# Side-chain edits to a minibinder against MoaD

## The starting design

The starting design was a helical minibinder of 90 residues, modelled against the molybdenum cofactor biosynthesis protein MoaD from a hydrocarbon metagenome.

Target sequence: MKVNLRFFARFRELIGTEVEVDAEDGATVADAIRQACAGSPEGRAAIFSDSGTFQEHVILMLNGKRLDAGIAADTKVADGDLIAVFPPVAGG

Starting binder: DNASKKELKKLAKAIIKVIDKAIKNGSDLKKAKKIIKKKVKKMAEIAKGVSEKAEEQVEEAKEEADSMEDSEASFSIFKELLKQFLASLN

The two are predicted to dock like this:
Amino acid sequence: MKVNLRFFARFRELIGTEVEVDAEDGATVADAIRQACAGSPEGRAAIFSDSGTFQEHVILMLNGKRLDAGIAADTKVADGDLIAVFPPVAGG
Amino acid sequence: DNASKKELKKLAKAIIKVIDKAIKNGSDLKKAKKIIKKKVKKMAEIAKGVSEKAEEQVEEAKEEADSMEDSEASFSIFKELLKQFLASLN
Repeated sequence: MKVNLRFFARFRELIGTEVEVDAEDGATVADAIRQACAGSPEGRAAIFSDSGTFQEHVILMLNGKRLDAGIAADTKVADGDLIAVFPPVAGG
Repeated sequence: DNASKKELKKLAKAIIKVIDKAIKNGSDLKKAKKIIKKKVKKMAEIAKGVSEKAEEQVEEAKEEADSMEDSEASFSIFKELLKQFLASLN
């Protein structure tokens, strides 16, 4: 299952502009993002807490629509999905 | 300076309006993308007079506009990028 991820701002610097992952059946949005971070420990730490949940205010989009980070672990990906990951905007 | 910052905000908002119109009307997304790329190129010139951070952010927007697909999903992602840029200018 091919999933494309695009990263922005400091996530782009840490991870890269675009990463294609080959996700297993049943993989979630959170799984795909975690897989995209595999080669970048700093990128992983910037997106995920030590407990494995998303850092506060990370912005996720799935196919152009905002996705609450709280449900990203329960939202399954499909072939050809496009995920965008933005860092939080400081202060406001 | 403040005049350059104000012009950047104006251009970013104009791009958002172009995106919203293209998606709502089912317009030719290739035409909308050409307009977006032209406005982002102008923003890149103006950003040089604002700050290094603004210049880097607009360069990212220019790269995204050049590489994004002609799709509603890609345009919506670009709109989010510009909203974050606008927030960072405040």

The design met the target with two helices. On helix 3, binder E60, E63 and E64 formed salt bridges with target R12, while E64 and S67 engaged target R6. On helix 4, binder I77, E80, L81 and Q84 covered a largely hydrophobic surface around target F8, M61 and F86.

All structures and outcomes were computed, not measured, with each edit's effect inferred from the predicted interface. Every round altered the best binder so far, called the reference.

## Position 80 and the glutamates of helix 3

In round 1, the E80M variant was predicted to gain affinity. Binder E80 had rested on target M61 and F86 and formed a salt bridge with target R66. Methionine gave up the bridge, kept the packing and reached target I59. Binder Q84 also gained a hydrogen bond to the backbone of target P87, and binder A87 met target V89. A flexible nonpolar chain probably suited this hydrophobic patch better than a carboxylate. The variant became the reference.

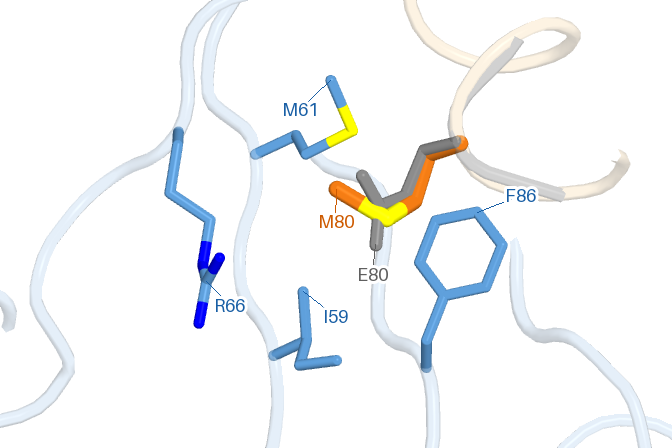
E80M with target I59, M61, R66 and F86; the old side chain is gray, the new one orange and the target's residues blue. Only one of the repeated predictions is pictured each time, with dashes for its possible hydrogen bonds; a bond that most other predictions lack is treated as absent in the text.

In round 2, E64D showed poorer predicted binding. Binder E64 had bridged target R6 and R12 and lain against target F8. Aspartate, one methylene shorter, held only R12, and the link from binder S67 to target R6 was among other contacts lost. Charge apparently did not make up for reach.

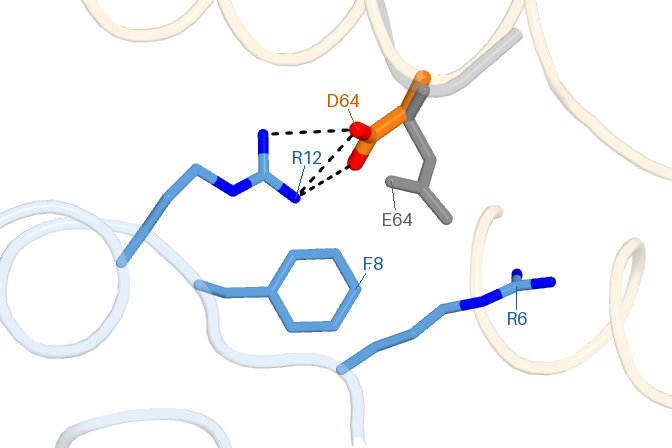
E64D with target R6, F8 and R12.

In round 3, the affinity of E60D was estimated to be lower than the reference's. Binder E60 had packed against target F8 and R12, paired with the arginine's charge and hydrogen-bonded to the backbone of target A9. Aspartate made only a backbone hydrogen bond with R12, suggesting that length mattered here too.

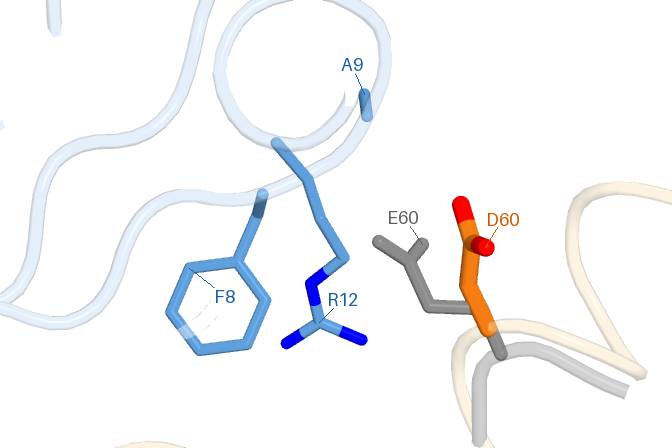
E60D with target F8, A9 and R12.

## The middle of helix 4 and its neighbors

Round 4, I77L, was a large predicted regression. Leucine still touched target F8, L82, A84 and F86, losing only M61. So modest a change in contacts did not explain the drop, although isoleucine's branching close to the backbone may have fitted this surface better.

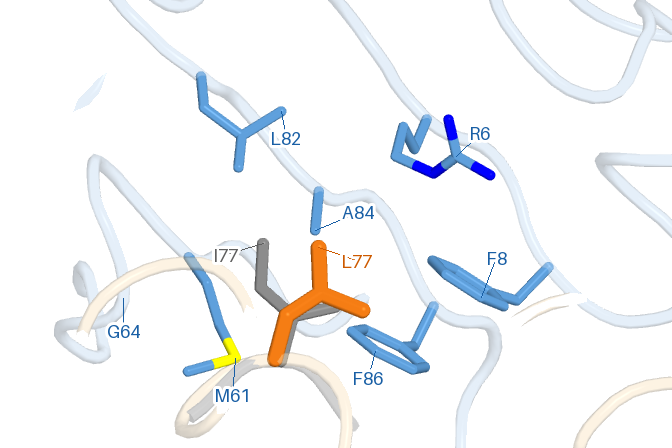
I77L with target F8, M61, L82, A84 and F86.

In round 5, the model indicated that E60D, S67G and A73L together weakened the interface greatly. Binder D60 kept the salt bridge to target R12 but lost target F8 and A9, and glycine could not maintain the serine's bond to target R6. Binder L73 added contact with target L82, while binder I77 lost target M61 and F86. Glycine also tends to destabilize helices, but the edits' separate contributions were unresolved.

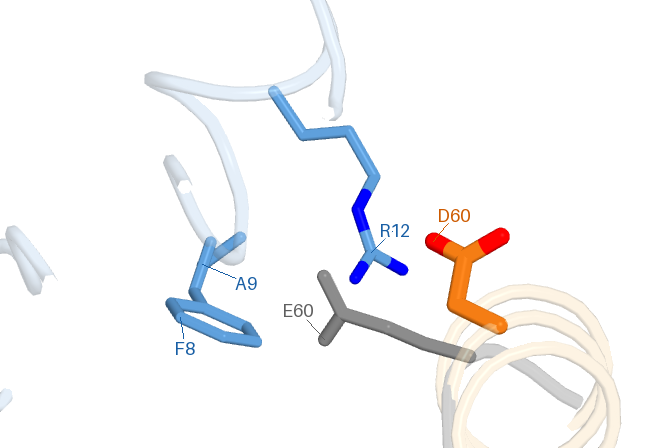
E60D with target F8, A9 and R12.

In round 6, the E64F, S67Q and S76L variant was predicted to lose much of its affinity. It could not be placed reliably on the target, so its contacts were unknown. The edits removed an acid from between target R6 and R12 and enlarged serines facing target R6 and G64, any of which might have disturbed the fit.

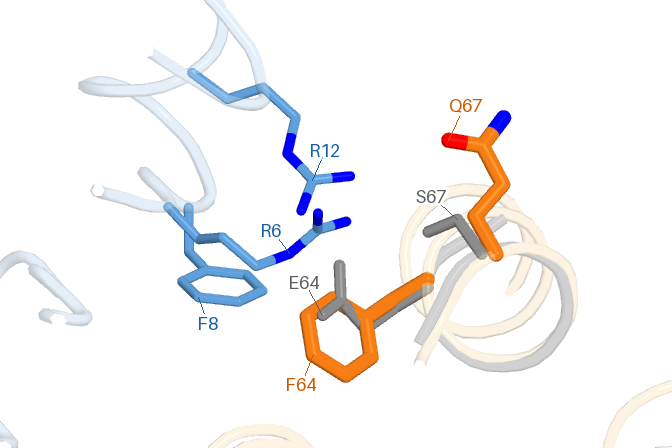
E64F and S67Q laid onto the earlier design's pose, with target R6, F8 and R12.

In round 7, A73V showed essentially unchanged predicted binding. Valine lay against target N63 as alanine had. Binder E63 lost its bridge to target R12 and binder I77 lost target M61, suggesting that neither contact was essential. The edit was not adopted in this round.

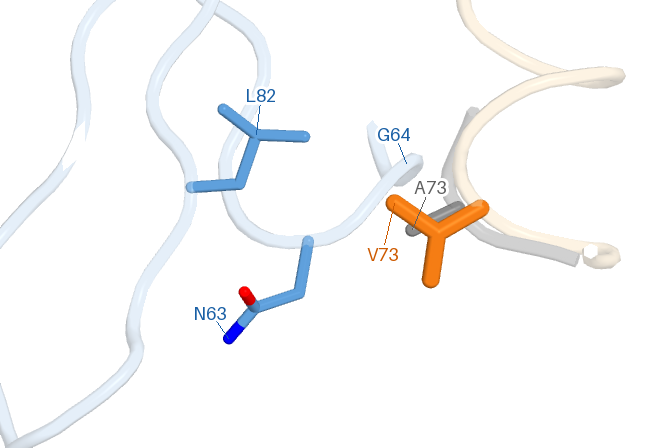
A73V with target N63, G64 and L82.

## The arginine site and the flanking loops

In round 8, the affinity of the E60I, E63Y and Q84H variant was estimated to fall below the reference's. Binder I60 and Y63 could not form salt bridges with target R12, and the tyrosine only grazed it. Binder H84 kept the glutamine's contacts, added packing against target P87 and hydrogen-bonded to the backbone of target P88. The losses around the arginine plausibly outweighed any gain at this loop.

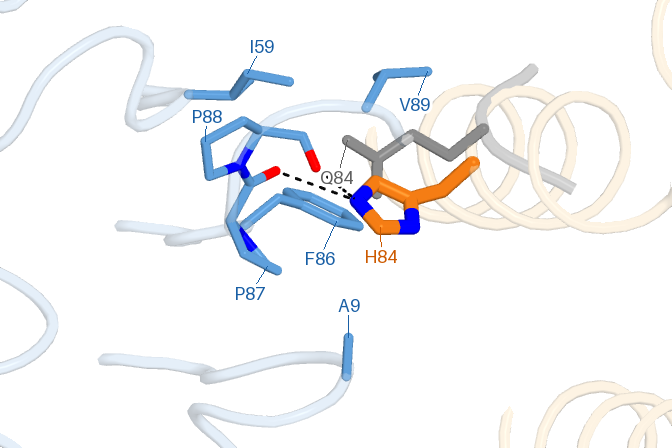
Q84H with target F86, P87, P88 and V89.

Round 9, combining E64L, S76F and I77Y, was a severe predicted regression. No dependable binding arrangement emerged. Besides removing the acid at binder position 64, the edits put aromatic rings where serine had faced target G64 and isoleucine had sat on the hydrophobic surface, so crowding was a possible cause.

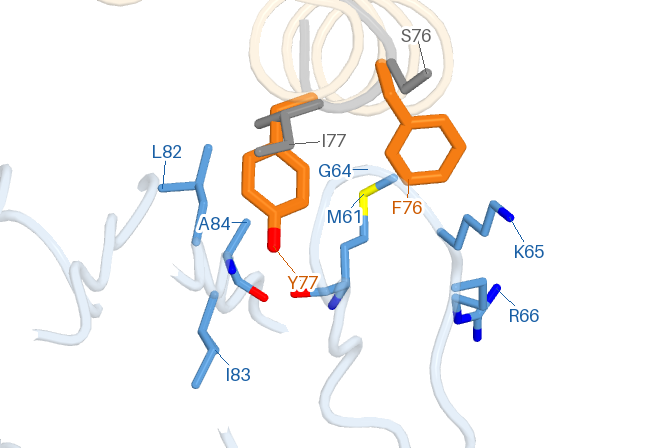
I77Y and S76F laid onto the earlier design's pose, with target M61, G64, L82 and A84.

In round 10, the model indicated that K53L left the interface intact. Neither lysine nor leucine at this helix 3 position made a lasting contact with the target, consistent with its indifference to the swap. The reference was retained.

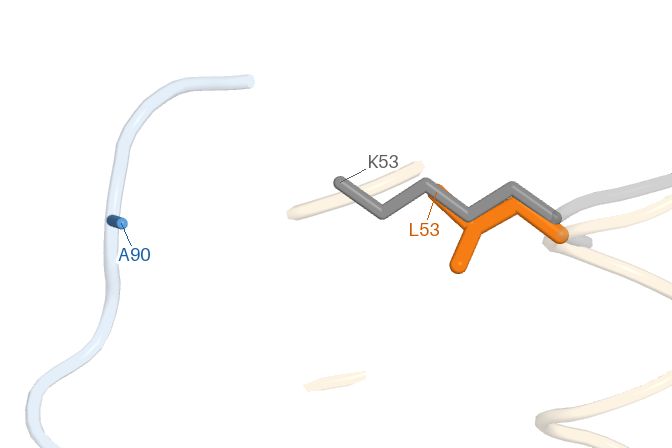
K53L with target A90.

In round 11, the E60V variant was predicted to lose affinity. Valine touched target R12 but lacked the glutamate's salt bridge, its bond to target A9 and its packing on target F8. A short nonpolar group seemed a poor substitute at this charged site.

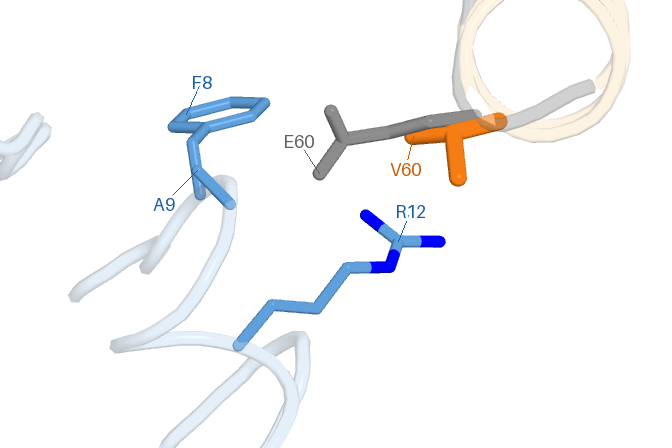
E60V with target F8, A9 and R12.

In round 12, E64Y, M80D and Q84I together showed far poorer predicted binding. The placement was too uncertain to assign contacts. Aspartate returned a charge to the patch at target I59, M61 and F86, while tyrosine and isoleucine replaced side chains that had bonded to the target's arginines and loop backbone. No single edit could be blamed.

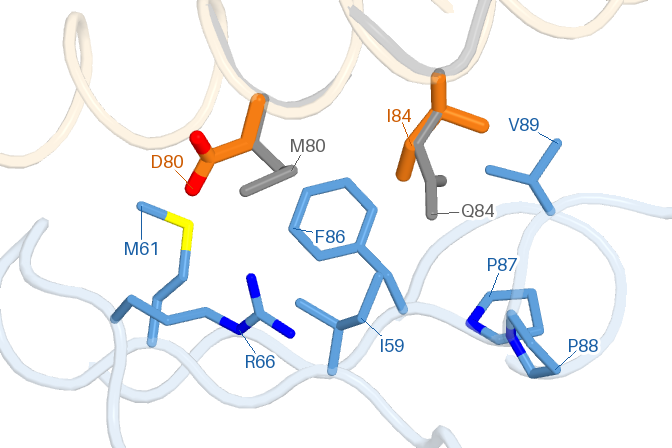
Q84I and M80D laid onto the earlier design's pose, with target I59, M61, F86, P87 and V89.

In round 13, the affinity of the E60D, E64D and S76E variant was estimated to be lower than the reference's. Binder D60 scarcely reached target R12, and binder D64 bridged R12 but lost target R6 and F8. Binder E76 lay against target G64 as serine had. The result resembled those of the single aspartate edits.

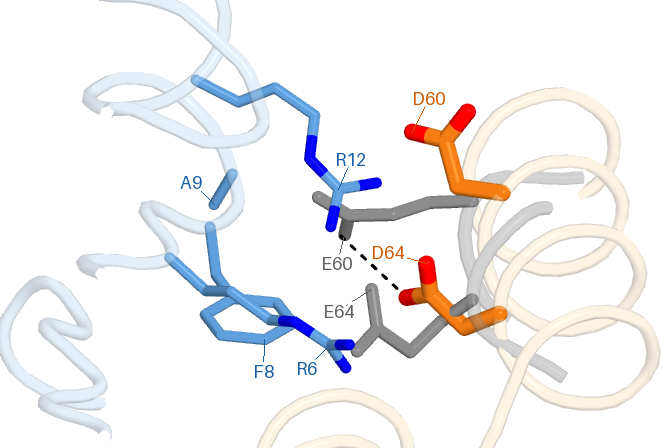
E64D and E60D with target R6, F8, A9 and R12.

Round 14, comprising E63V, E64K and A73I, was a large predicted regression. The model found no convincing way to seat the binder. Two acids facing target R12 were gone, one replaced by a positive charge, making repulsion a reasonable suspect. The effect of the larger residue beside target N63 could not be separated.

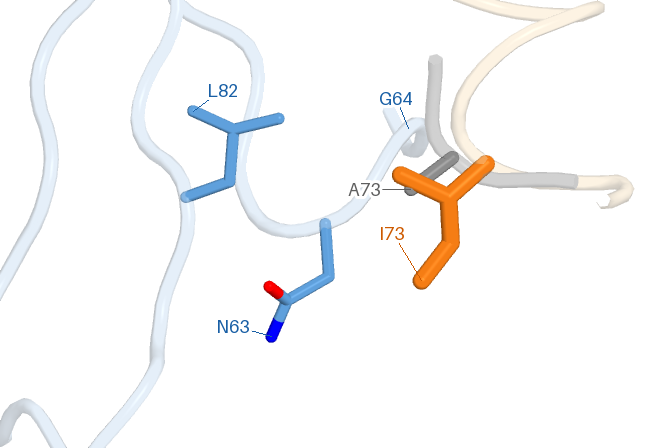
A73I with target N63, G64 and L82.

## Helix 3 and the C-terminal part of helix 4

In round 15, the model indicated that E60K weakened the interface sharply. Lysine lost all of the glutamate's contacts and paired with target E13 instead. Binder E63, S67 and A87 also lost their links to target R12, R6 and V89, respectively. The new salt bridge apparently could not offset a positive charge near R12.

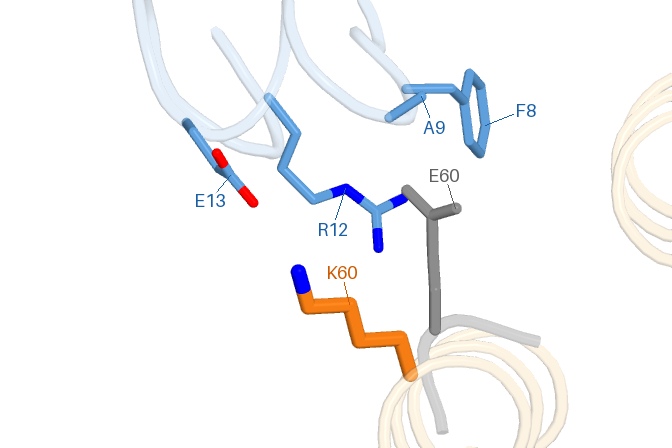
E60K with target F8, A9, R12 and E13.

In round 16, the E64L, S74L and Q84V variant was predicted to lose affinity. Binder L64 retained target F8 but neither salt bridge, and binder V84 retained target V89 but lost F86 and the backbone bond to P87. Binder L74 gained packing against target R6 and L82, which seemingly did not compensate.

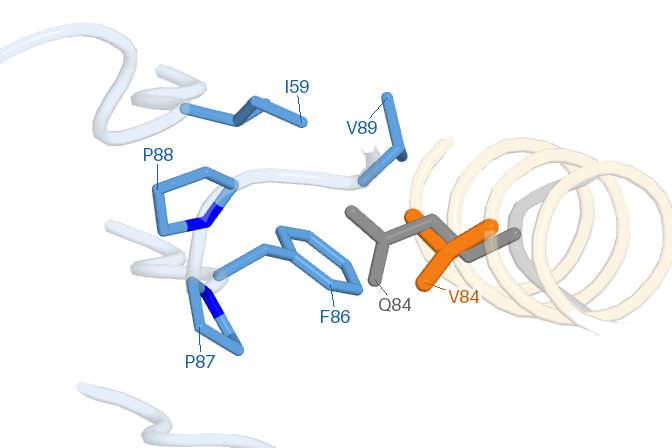
Q84V with target F86, P87 and V89.

In round 17, A61L, A73V and Q84H together showed better predicted binding. Binder L61, like the alanine, had no steady target contact, and binder V73 remained against target N63. Binder H84 kept the glutamine's contacts and added packing on target P87. Elsewhere, binder S67 lost target R6 and binder I77 lost target F86. A73V alone had been neutral, so histidine's fit to the loop or leucine's effect within the binder may have helped, but neither was tested alone. All three edits entered the new reference.

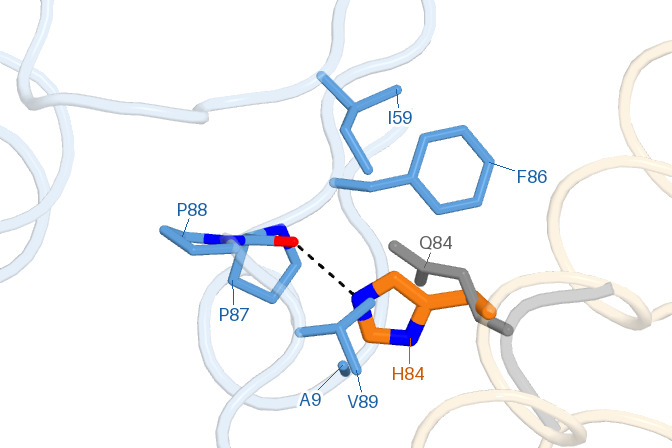
Q84H with target F86, P87, P88 and V89.

In round 18, the affinity of the E60Y, L81I and S88M variant was estimated to be far below the new reference's. Binder Y60 merely packed against target R12, and binder E63 and E64 also lost their bridges to it. Binder I81 kept target F8 and F86, while binder M88 lost the serine's slight contact with target V89. Loss of the salt bridges around R12 was a likely contributor.

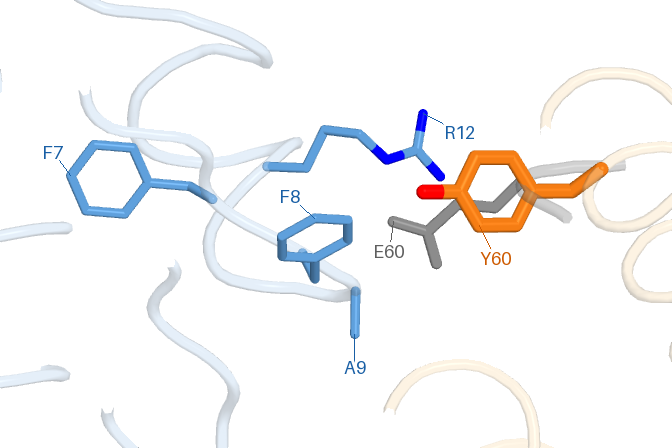
E60Y with target F8, A9 and R12.

Round 19, combining E60D, E64D and L81A, brought no clear predicted change. Binder D60 only brushed target R12, binder D64 kept just its R12 bridge, and binder A81 still touched target F8 and F86. The contacts did not explain why aspartates that had been unfavorable earlier were tolerated in this setting. The reference was retained.

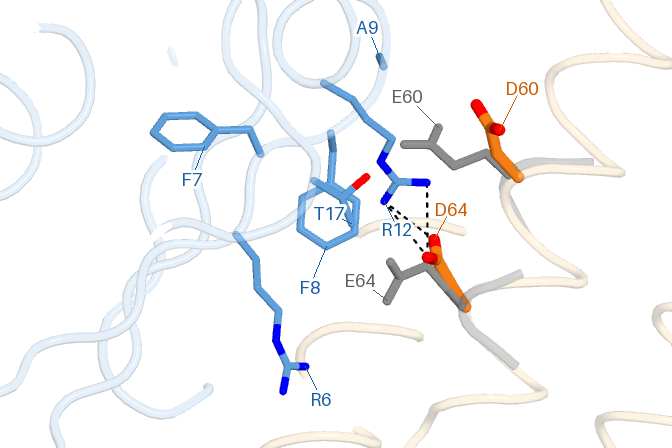
E60D and E64D with target R6, F8, A9 and R12.

## The final design and the target's preferences

The best design was the round 17 variant, carrying A61L, A73V, E80M and Q84H. Its interface was modelled with confidence and was predicted to improve on the starting design's.

Final binder: DNASKKELKKLAKAIIKVIDKAIKNGSDLKKAKKIIKKKVKKMAEIAKGVSEKAEEQVEELKEEADSMEDSEVSFSIFKMLLKHFLASLN

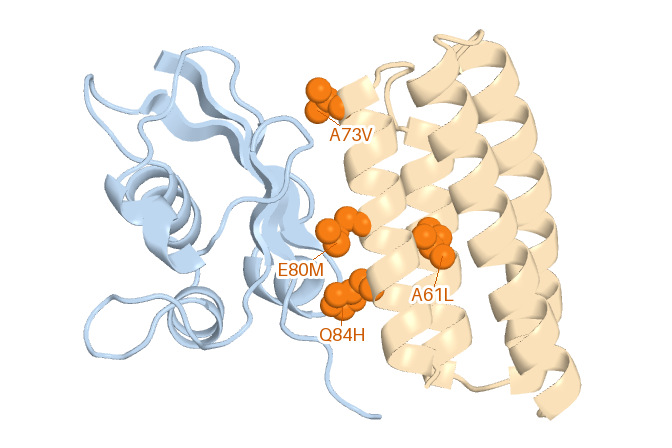
The whole final complex, with the target pale blue, the binder pale orange and side chains that differ from the start as orange spheres.

On helix 3, the predictions favored glutamate at binder positions 60 and 64, long enough to pair with target R12, and from position 64 with R6, while packing on target F8. Aspartate was tolerated in only one combination. Every variant with a nonpolar, aromatic or basic residue at either position fared worse, and lysine at 60 was strongly disfavored even alone.

On helix 4, they favored isoleucine at binder position 77 and methionine at 80 against the target's hydrophobic surface, with a nonpolar residue at 81. Binder position 73 accepted alanine or valine. At binder position 84, glutamine or histidine could both pack on the target loop and hydrogen-bond to its backbone, although that evidence came from combined edits. The predictions argued against an acid at 80, against removing or reversing the negative charge facing target R12, and against even the conservative swap to leucine at 77.